# Shaping a minibinder against a Coemansia chitin-binding domain protein

The starting design is a 76-residue, three-helix minibinder that lays its first helix across a surface made mostly of loops. That surface belongs to a chitin-binding type-4 domain-containing protein from Coemansia, possibly represented here by a single domain. All interfaces are model-generated and their binding effects predicted, with nothing measured.

Target: MQFSFVSIAALVGSAAAHMAINYPCPRYSPNCATKPPLPDYVGSYDVNIKNPISSLKSGETMPLCKYNQAWPQPVASWTAGQPVTVTFQPDGAAHSGGHCQFSMSYDGGKTFAVIHEELEHCFFNGPASGNQAQVLQYTFNLPQTLPASKSAIFSWSWVNASGNREFYMNCADVAISGSSSSYTGKKMTIANYPGYPTIPEFGGNSKTGLEYYTNQPSVTVTGNGGSAPAPPAAPKQGEWWQ

Starting design: QINYFAYFNYAMTLYLKYRDDDSEAGKKFKKAYRKLLKAYRKLMEDPGDEALKAEFEEKYRKFEEAYLKLLEALAQ

Predicted starting complex, target first:
């Protein structure tokens, strides 16, 4: 266990987190077991797929789902009401856990409705310690009322317990079989992101910031595919020259 | 550090929105995108290379110019 102490010391001085979904393959991840080939108009895989989309320390901010476009084809086909298993890449830094949500969007990432949560101890089997995840997969039933879609967005989002104040998100494109016209769930929680609350470092209190998850209003997503979303906002000018 | 990934993927979002525009401005816009794509791919093979960074930045500015001209043409 000598390497555990060296890893802990190195990460105490660093806020970097390195968690990302393995299945379903998130948009443009280089590390999925069954990653799609890049379309001829895409420049590269996202080698920073494990990085947060917002860090209050660095000031770096990306839009939800980053600037990653949908895969040309969904990477999974799921059925409403059936179980799914979501897996995470190994060897990531799990930052003593925190709050994870799994959400669906049917409008290209404008609206996300929560379908499953792992609050307080995400990546751990209970009170969390350190960066070595104990749990790298989650199995849960999809809501029975998820509408059908040829390609909906499944997202994972995470507020880390220890380290810098960060917000993590991966997005994957999945086909859904289902017969309902709409699904209503909690609106996805956003924190540690400009314009949203800051959740402080947990300091051993797993319930830190939990009120931002339990107090979320409901949101409804509907099954028609809708028009393509507007492009995300341009990157901030400071990001260009920083 | 400049987030070249973010800038390039924003450009790709715009390309996908307007890829079917066959006007003169649309064709110039798509050509500027393809030049930007080539510069980005070279940079990603050697991300620390300052000349490749400068080439990407030049192509991105030309892409932005072509995009603004496309928007101007569409407003008419």

Along the binder's helix 1, Phe5 rests against target Asp46, Met62 and Lys66, while Tyr7 and Tyr10 meet the target's proline-rich tail. Binder Met12, Tyr15 and Leu16 gather around target Tyr41, joined by Tyr33 and Leu37 from helix 2. Each mutant is made from, and compared with, the best design so far, called the template.

## 1. Phe5→Asn/Tyr7→Arg/Met12→Gly

What happens when helix 1 takes Phe5→Asn/Tyr7→Arg/Met12→Gly? Predicted binding is weaker, and the mutant cannot be placed reliably. In the template, these residues touch target Met62, Trp240 and Tyr41, respectively. Losing nonpolar surface is a plausible cause, though no single edit can be blamed.

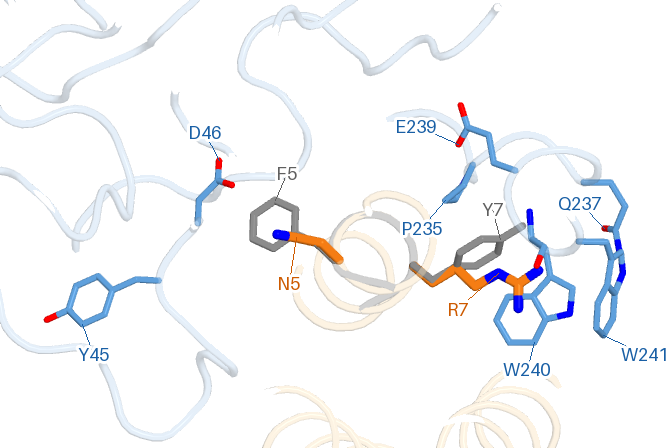
Tyr7→Arg and Phe5→Asn are laid onto the template's pose near target Asp46, Pro235 and Trp240, with old side chains gray, new ones orange and target residues blue. Here and below, any dashes link polar atoms that lie close in one sampled model; the text goes by what most predictions agree on, which may be fewer bonds.

## 2. Asn9→Glu/Met12→Gln/Thr13→Ser

How does Asn9→Glu/Met12→Gln/Thr13→Ser fare in the middle of helix 1? It underperforms in silico, with no dependable pose. Template Asn9 touches target Tyr67, Met12 lies against target Tyr41 and Val42, and Thr13 hydrogen-bonds to target Gln69. Glutamine may be too polar for methionine's site, but the other edits could contribute.

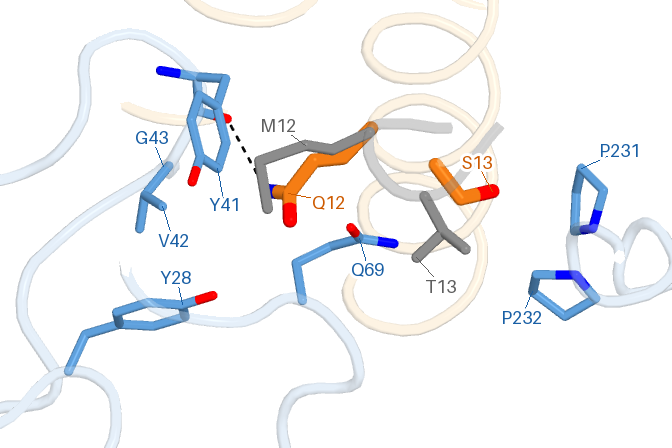
Met12→Gln and Thr13→Ser appear with target Tyr41, Val42, Gln69 and Pro232.

## 3. Gln1→Thr/Ala6→Asp

What does Gln1→Thr/Ala6→Asp do near the binder's N-terminus? It is predicted to weaken binding, and the new contacts are uncertain. Binder Gln1 originally bonds to target Gln242 through backbone atoms, which threonine also has. Binder Ala6 sits against target Tyr67, where burying a charge could be costly.

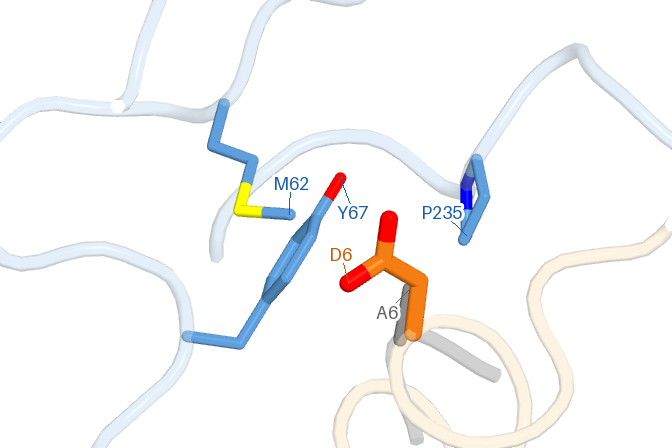
Ala6→Asp is shown with target Met62, Tyr67 and Pro235.

## 4. Asn9→Gln/Thr13→Ser

Does the conservative pair Asn9→Gln/Thr13→Ser make a difference? Predicted binding is about the same, so the template stays. Binder Gln9 keeps the contact with target Tyr67. Ser13 still touches target Pro232 but loses Pro231 and the hydrogen bond to Gln69, suggesting that threonine's extra contacts contribute little here.

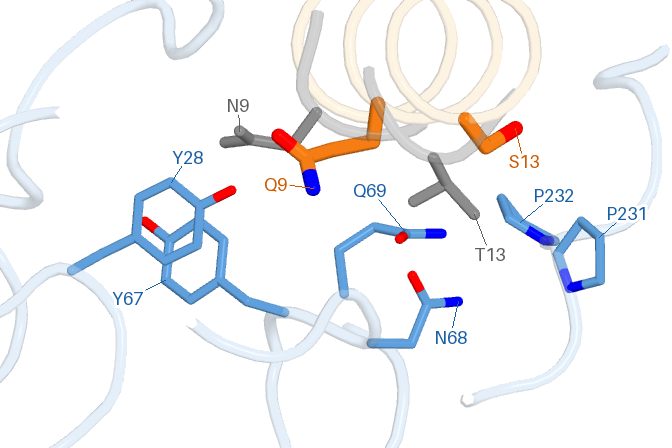
Thr13→Ser and Asn9→Gln appear with target Tyr67, Gln69, Pro231 and Pro232.

## 5. Gln1→Gly/Phe5→Pro/Tyr7→Met

Where does Gln1→Gly/Phe5→Pro/Tyr7→Met lead? The mutant is a poorer predicted binder, and its placement is unresolved. It removes the Phe5 ring from target Met62 and Lys66, and the Tyr7 ring from target Pro235 and Trp240. Proline might also disturb helix 1, but the edits' effects cannot be separated.

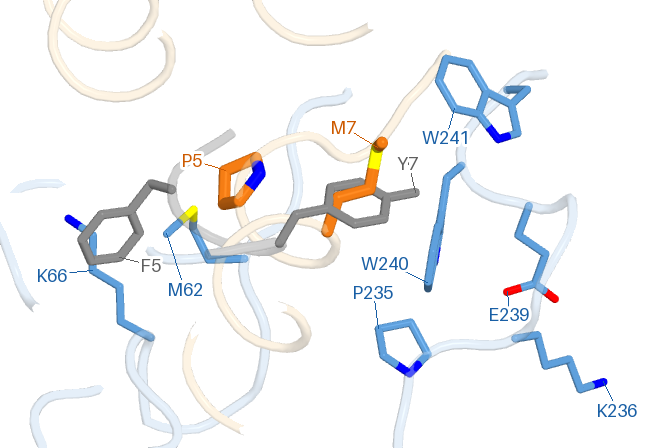
Tyr7→Met and Phe5→Pro are drawn with target Met62, Lys66, Pro235 and Trp240.

## 6. Met44→Thr/Phe56→Ile

What follows from Met44→Thr/Phe56→Ile, in helices 2 and 3? The mutant performs about equally in silico and is not kept. Both versions of binder residue 44 only graze target Ser44, and neither version of 56 steadily reaches the target. A new contact between binder Tyr4 and target Trp240 brings no evident advantage.

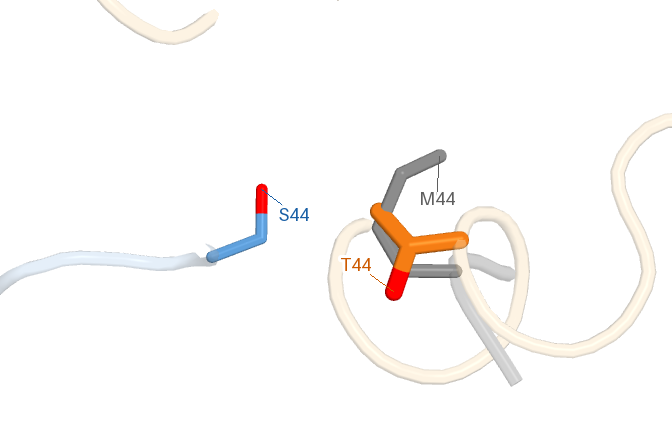
Met44→Thr is shown beside target Ser44.

## 7. Tyr33→Ala/Tyr40→Arg/Arg41→Lys

How does Tyr33→Ala/Tyr40→Arg/Arg41→Lys play out in helix 2? The modelled interface deteriorates, leaving no trustworthy arrangement. In the template, binder Tyr33 and Arg41 hydrogen-bond to the backbone of target Tyr41 and Val42, respectively, and binder Tyr40 covers target Gly43. Alanine has neither ring nor hydroxyl, and lysine offers fewer bonding geometries than arginine, so the hold on this loop may loosen.

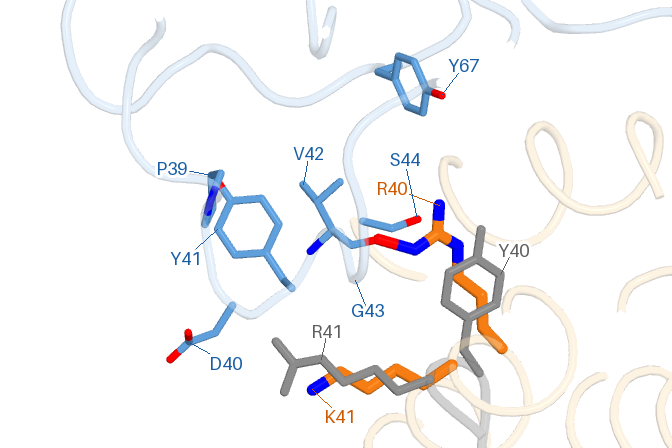
Arg41→Lys and Tyr40→Arg appear with target Asp40, Tyr41, Val42 and Gly43.

## 8. Tyr7→Met/Thr13→Asp/Lys17→Phe

What happens with Tyr7→Met/Thr13→Asp/Lys17→Phe along helix 1? Predicted binding is far stronger, and this mutant becomes the template.

Where binder Lys17 only brushed target Pro231, Phe17 lies along target Pro229 through Pro232. Aromatic faces generally pair well with proline rings. Binder Asp13 hydrogen-bonds to target Asn68 as well as Gln69, as suits a carboxylate among amide donors, and binder Asn9 gains bonds to that glutamine. Met7, meanwhile, loses tyrosine's contacts with target Pro235, Lys236 and Trp240. The gains at 13 and 17 offer a likely explanation, although no edit is isolated.

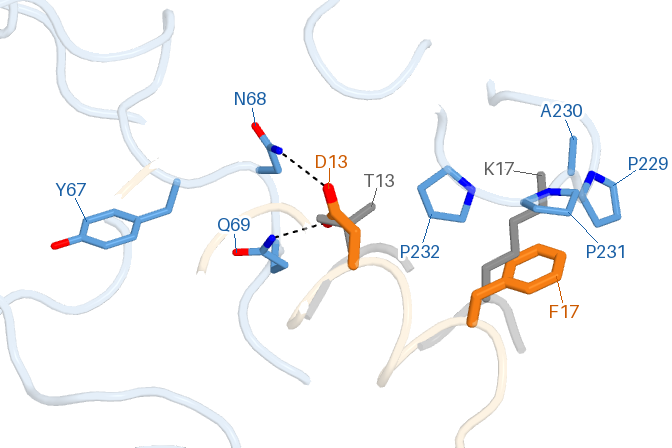
Thr13→Asp and Lys17→Phe are drawn with target Asn68, Gln69 and Pro229 through Pro232.

## 9. Phe5→Asp

What does Phe5→Asp do by itself? It gives a far poorer predicted binder, with no settled position on the target. The template's ring nestles among target Met62, Lys66 and Tyr67. Although aspartate could in principle pair with the lysine, this patch appears to need broad nonpolar contact.

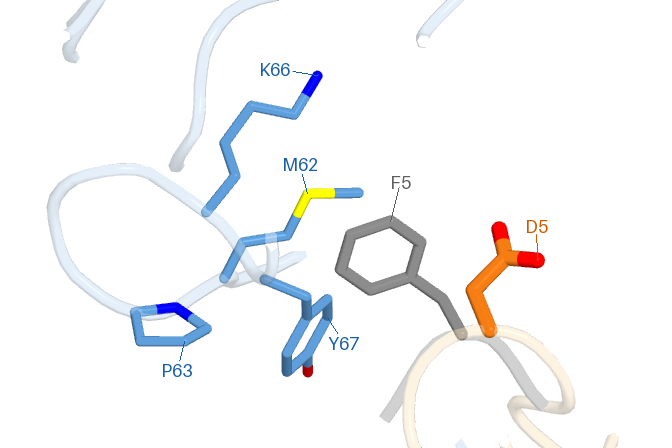
Phe5→Asp is shown with target Met62, Pro63, Lys66 and Tyr67.

## 10. Phe5→Glu/Asn9→Met/Phe17→Tyr

And Phe5→Glu/Asn9→Met/Phe17→Tyr? The modelled interface deteriorates sharply, and the new contacts cannot be read reliably. Charge again replaces the ring beside target Met62, while methionine cannot reproduce binder Asn9's side-chain bond to target Gln69. The previous mutant makes position 5 a suspect without clearing the others.

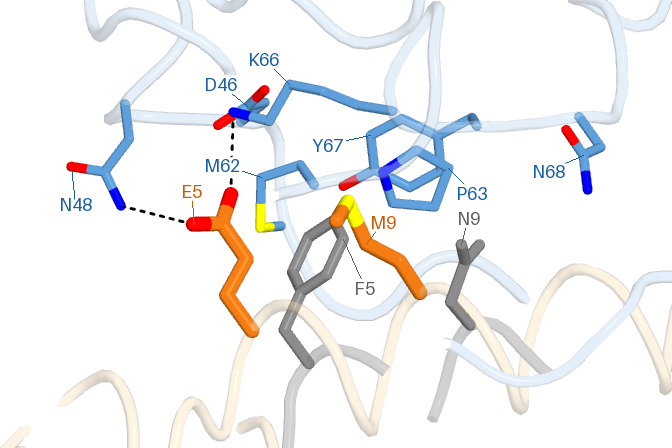
Phe5→Glu and Asn9→Met appear with target Met62, Lys66, Tyr67 and Asn68.

## 11. Met12→Gln/Phe17→Gln/Lys69→Ala

How does Met12→Gln/Phe17→Gln/Lys69→Ala compare? It underperforms greatly in silico and finds no convincing pose. Polar amides replace the nonpolar groups facing target Tyr41 and Val42 at one site and Pro229 through Pro232 at the other. Those losses probably matter more than binder Lys69, in helix 3, which has no lasting target contact.

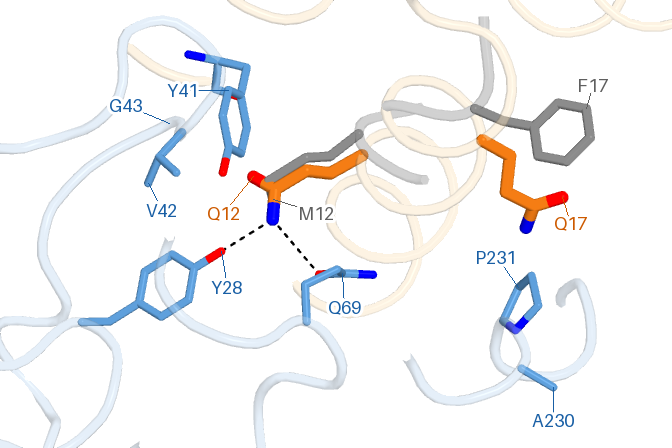
Met12→Gln and Phe17→Gln are drawn with target Tyr41, Val42, Ala230 and Pro231.

## 12. Ala6→Leu

What comes of Ala6→Leu, early in helix 1? The modelled interface improves, and the edit joins the template. Alanine only skims target Pro235 and Trp240, whereas leucine settles against Pro63 and Trp240. Its longer nonpolar side chain seems to fill space between a target loop and the tail.

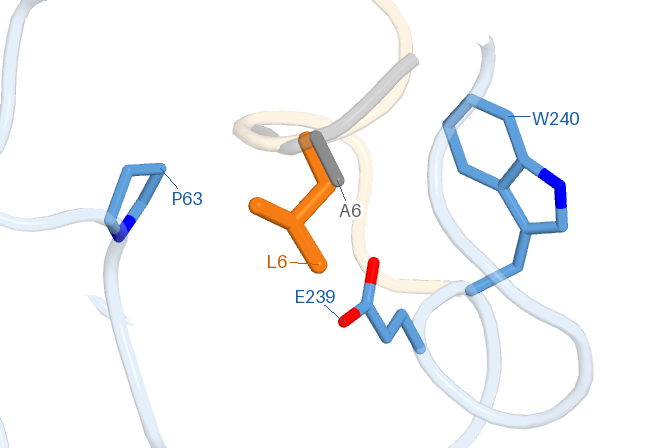
Ala6→Leu is shown with target Pro63, Glu239 and Trp240.

## 13. Tyr10→Ile

One helical turn along, what comes of Tyr10→Ile? This edit is predicted to weaken binding. Tyrosine spans target Pro232 through Pro235 and reaches Trp240, while isoleucine retains only Pro235 and Trp240. Binder Met7, Glu64 and Tyr67 pick up contacts with the tail, but apparently cannot make up for the ring's coverage.

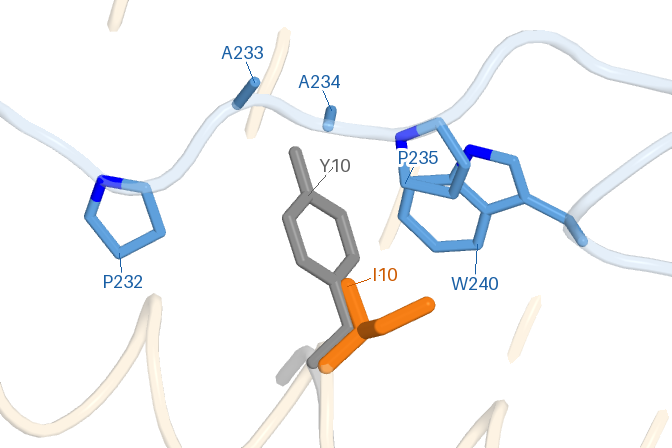
Tyr10→Ile appears with target Pro232 through Pro235 and Trp240.

## 14. Gln1→Gly/Phe5→Pro/Phe17→Tyr

Which way does Gln1→Gly/Phe5→Pro/Phe17→Tyr move the design? Predicted binding is weaker. Binder Tyr17 keeps phenylalanine's contacts and adds a hydrogen bond to target Pro229's backbone, and binder Asn3 and Asn9 also gain bonds to target backbone. However, Gly1 loses the contact with target Gln2, and Pro5 gives up target Lys66 and Tyr67 while scarcely reaching Met62. The missing ring at position 5 may outweigh the added bonds.

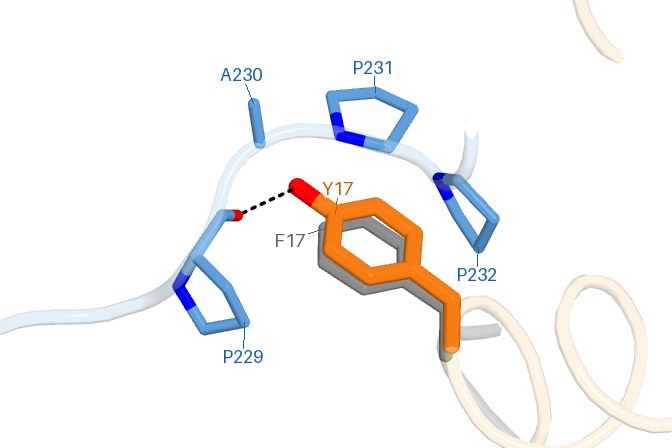
Phe17→Tyr is drawn with target Pro229 through Pro232.

## 15. Phe5→Ile/Tyr33→Met

What if two rings become other hydrophobic groups, in Phe5→Ile/Tyr33→Met? The result is a much poorer predicted binder whose docking is uncertain. Isoleucine lacks the flat face that meets target Met62, Lys66 and Tyr67, and methionine lacks the hydroxyl that bonds to target Tyr41's backbone. Hydrophobicity alone seems insufficient at one or both positions.

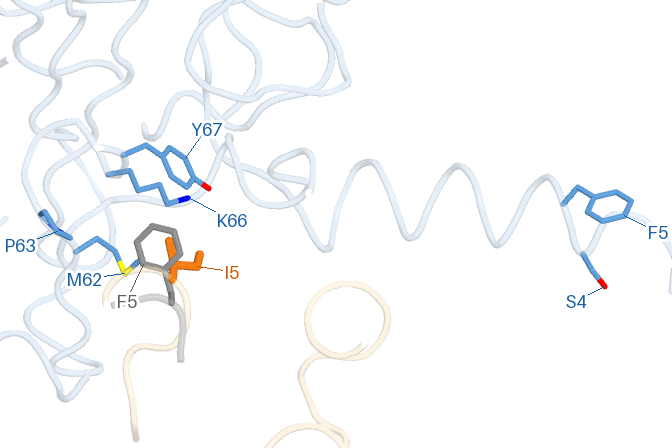
Binder Phe5→Ile is shown with target Met62, Pro63, Lys66 and Tyr67.

## 16. Gln1→Gly/Leu16→Val

What is the effect of shrinking two residues with Gln1→Gly/Leu16→Val? The mutant outperforms the template in silico and replaces it. Binder position 1 exchanges its contact with target Gln2 for a backbone hydrogen bond to target Gln242, which binder Asn3 now bonds to as well. Val16 keeps leucine's partners, target Tyr41 and Gln69, while binder Asn9 trades its bonds to target Gln69 for contact with Tyr67. Glycine's flexibility may help the chain ends meet, but it also occurs in two poorer mutants carrying Pro5, and neither edit is tested alone.

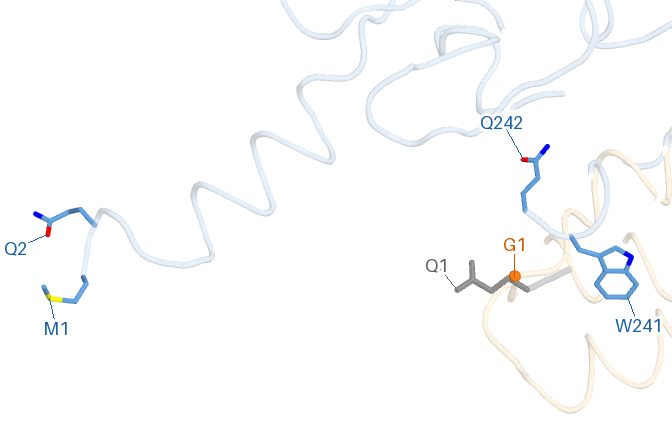
Gln1→Gly appears with target Met1, Gln2, Trp241 and Gln242.

## 17. Ile2→Thr/Asp13→Ser

How does the design respond to Ile2→Thr/Asp13→Ser? The pair is predicted to weaken binding. Binder Thr2 loses isoleucine's contact with target Trp241, and Ser13 still touches target Pro232 but no longer bonds to Asn68 or Gln69. Binder Asn3 also releases target Gln242. These losses presumably outweigh a new contact between binder Arg19 and target Tyr41.

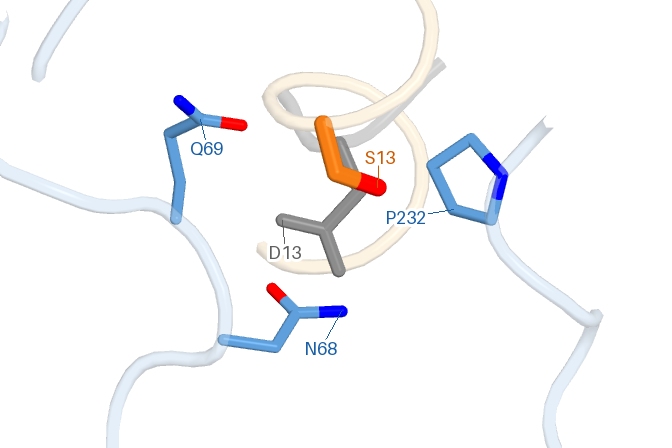
Asp13→Ser is drawn with target Asn68, Gln69 and Pro232.

## The resulting design and what the target favors

The best design is mutant 16, a far better predicted binder than the start. It carries Gln1→Gly/Ala6→Leu/Tyr7→Met/Thr13→Asp/Leu16→Val/Lys17→Phe.

Final design: GINYFLMFNYAMDLYVFYRDDDSEAGKKFKKAYRKLLKAYRKLMEDPGDEALKAEFEEKYRKFEEAYLKLLEALAQ

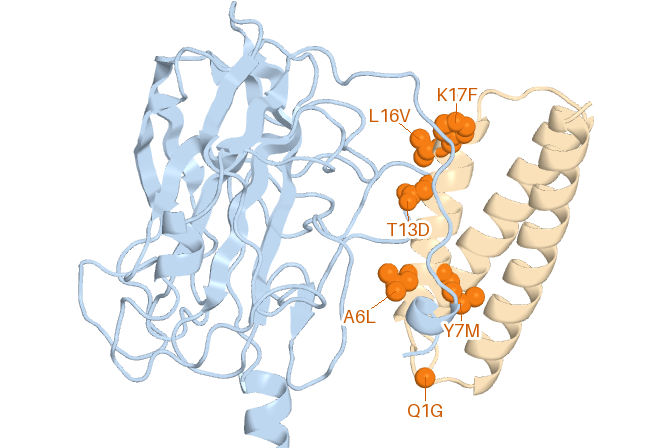
The whole final complex shows the target in pale blue, the binder in pale orange and side chains that differ from the start as orange spheres.

The predictions favor a first helix that bridges the target's loops and its proline-rich tail. Single edits give the clearest guidance: phenylalanine over aspartate at binder position 5, against target Met62, Lys66 and Tyr67; leucine over alanine at 6, beside target Pro63; and tyrosine over isoleucine at 10, along target Pro232 through Pro235.

With less certainty, combined edits favor an aromatic ring at binder position 17 against the target's prolines, and aspartate at 13 to bond with target Asn68 and Gln69. Around target Tyr41, the preferred design keeps nonpolar side chains at binder positions 12 and 16, while binder Tyr33 and Arg41 hydrogen-bond to the loop's backbone. A flexible first residue and a nonpolar second one may suit the target's C-terminus.

The predictions argue against placing charge at binder position 5 or trimming the ring at 10, and more tentatively against acid at 6 or glutamine at 12 and 17. Every mutant lacking binder Phe5 underperforms in silico, even one that gains hydrogen bonds elsewhere, so the predictions favor keeping that ring and building new contacts around it.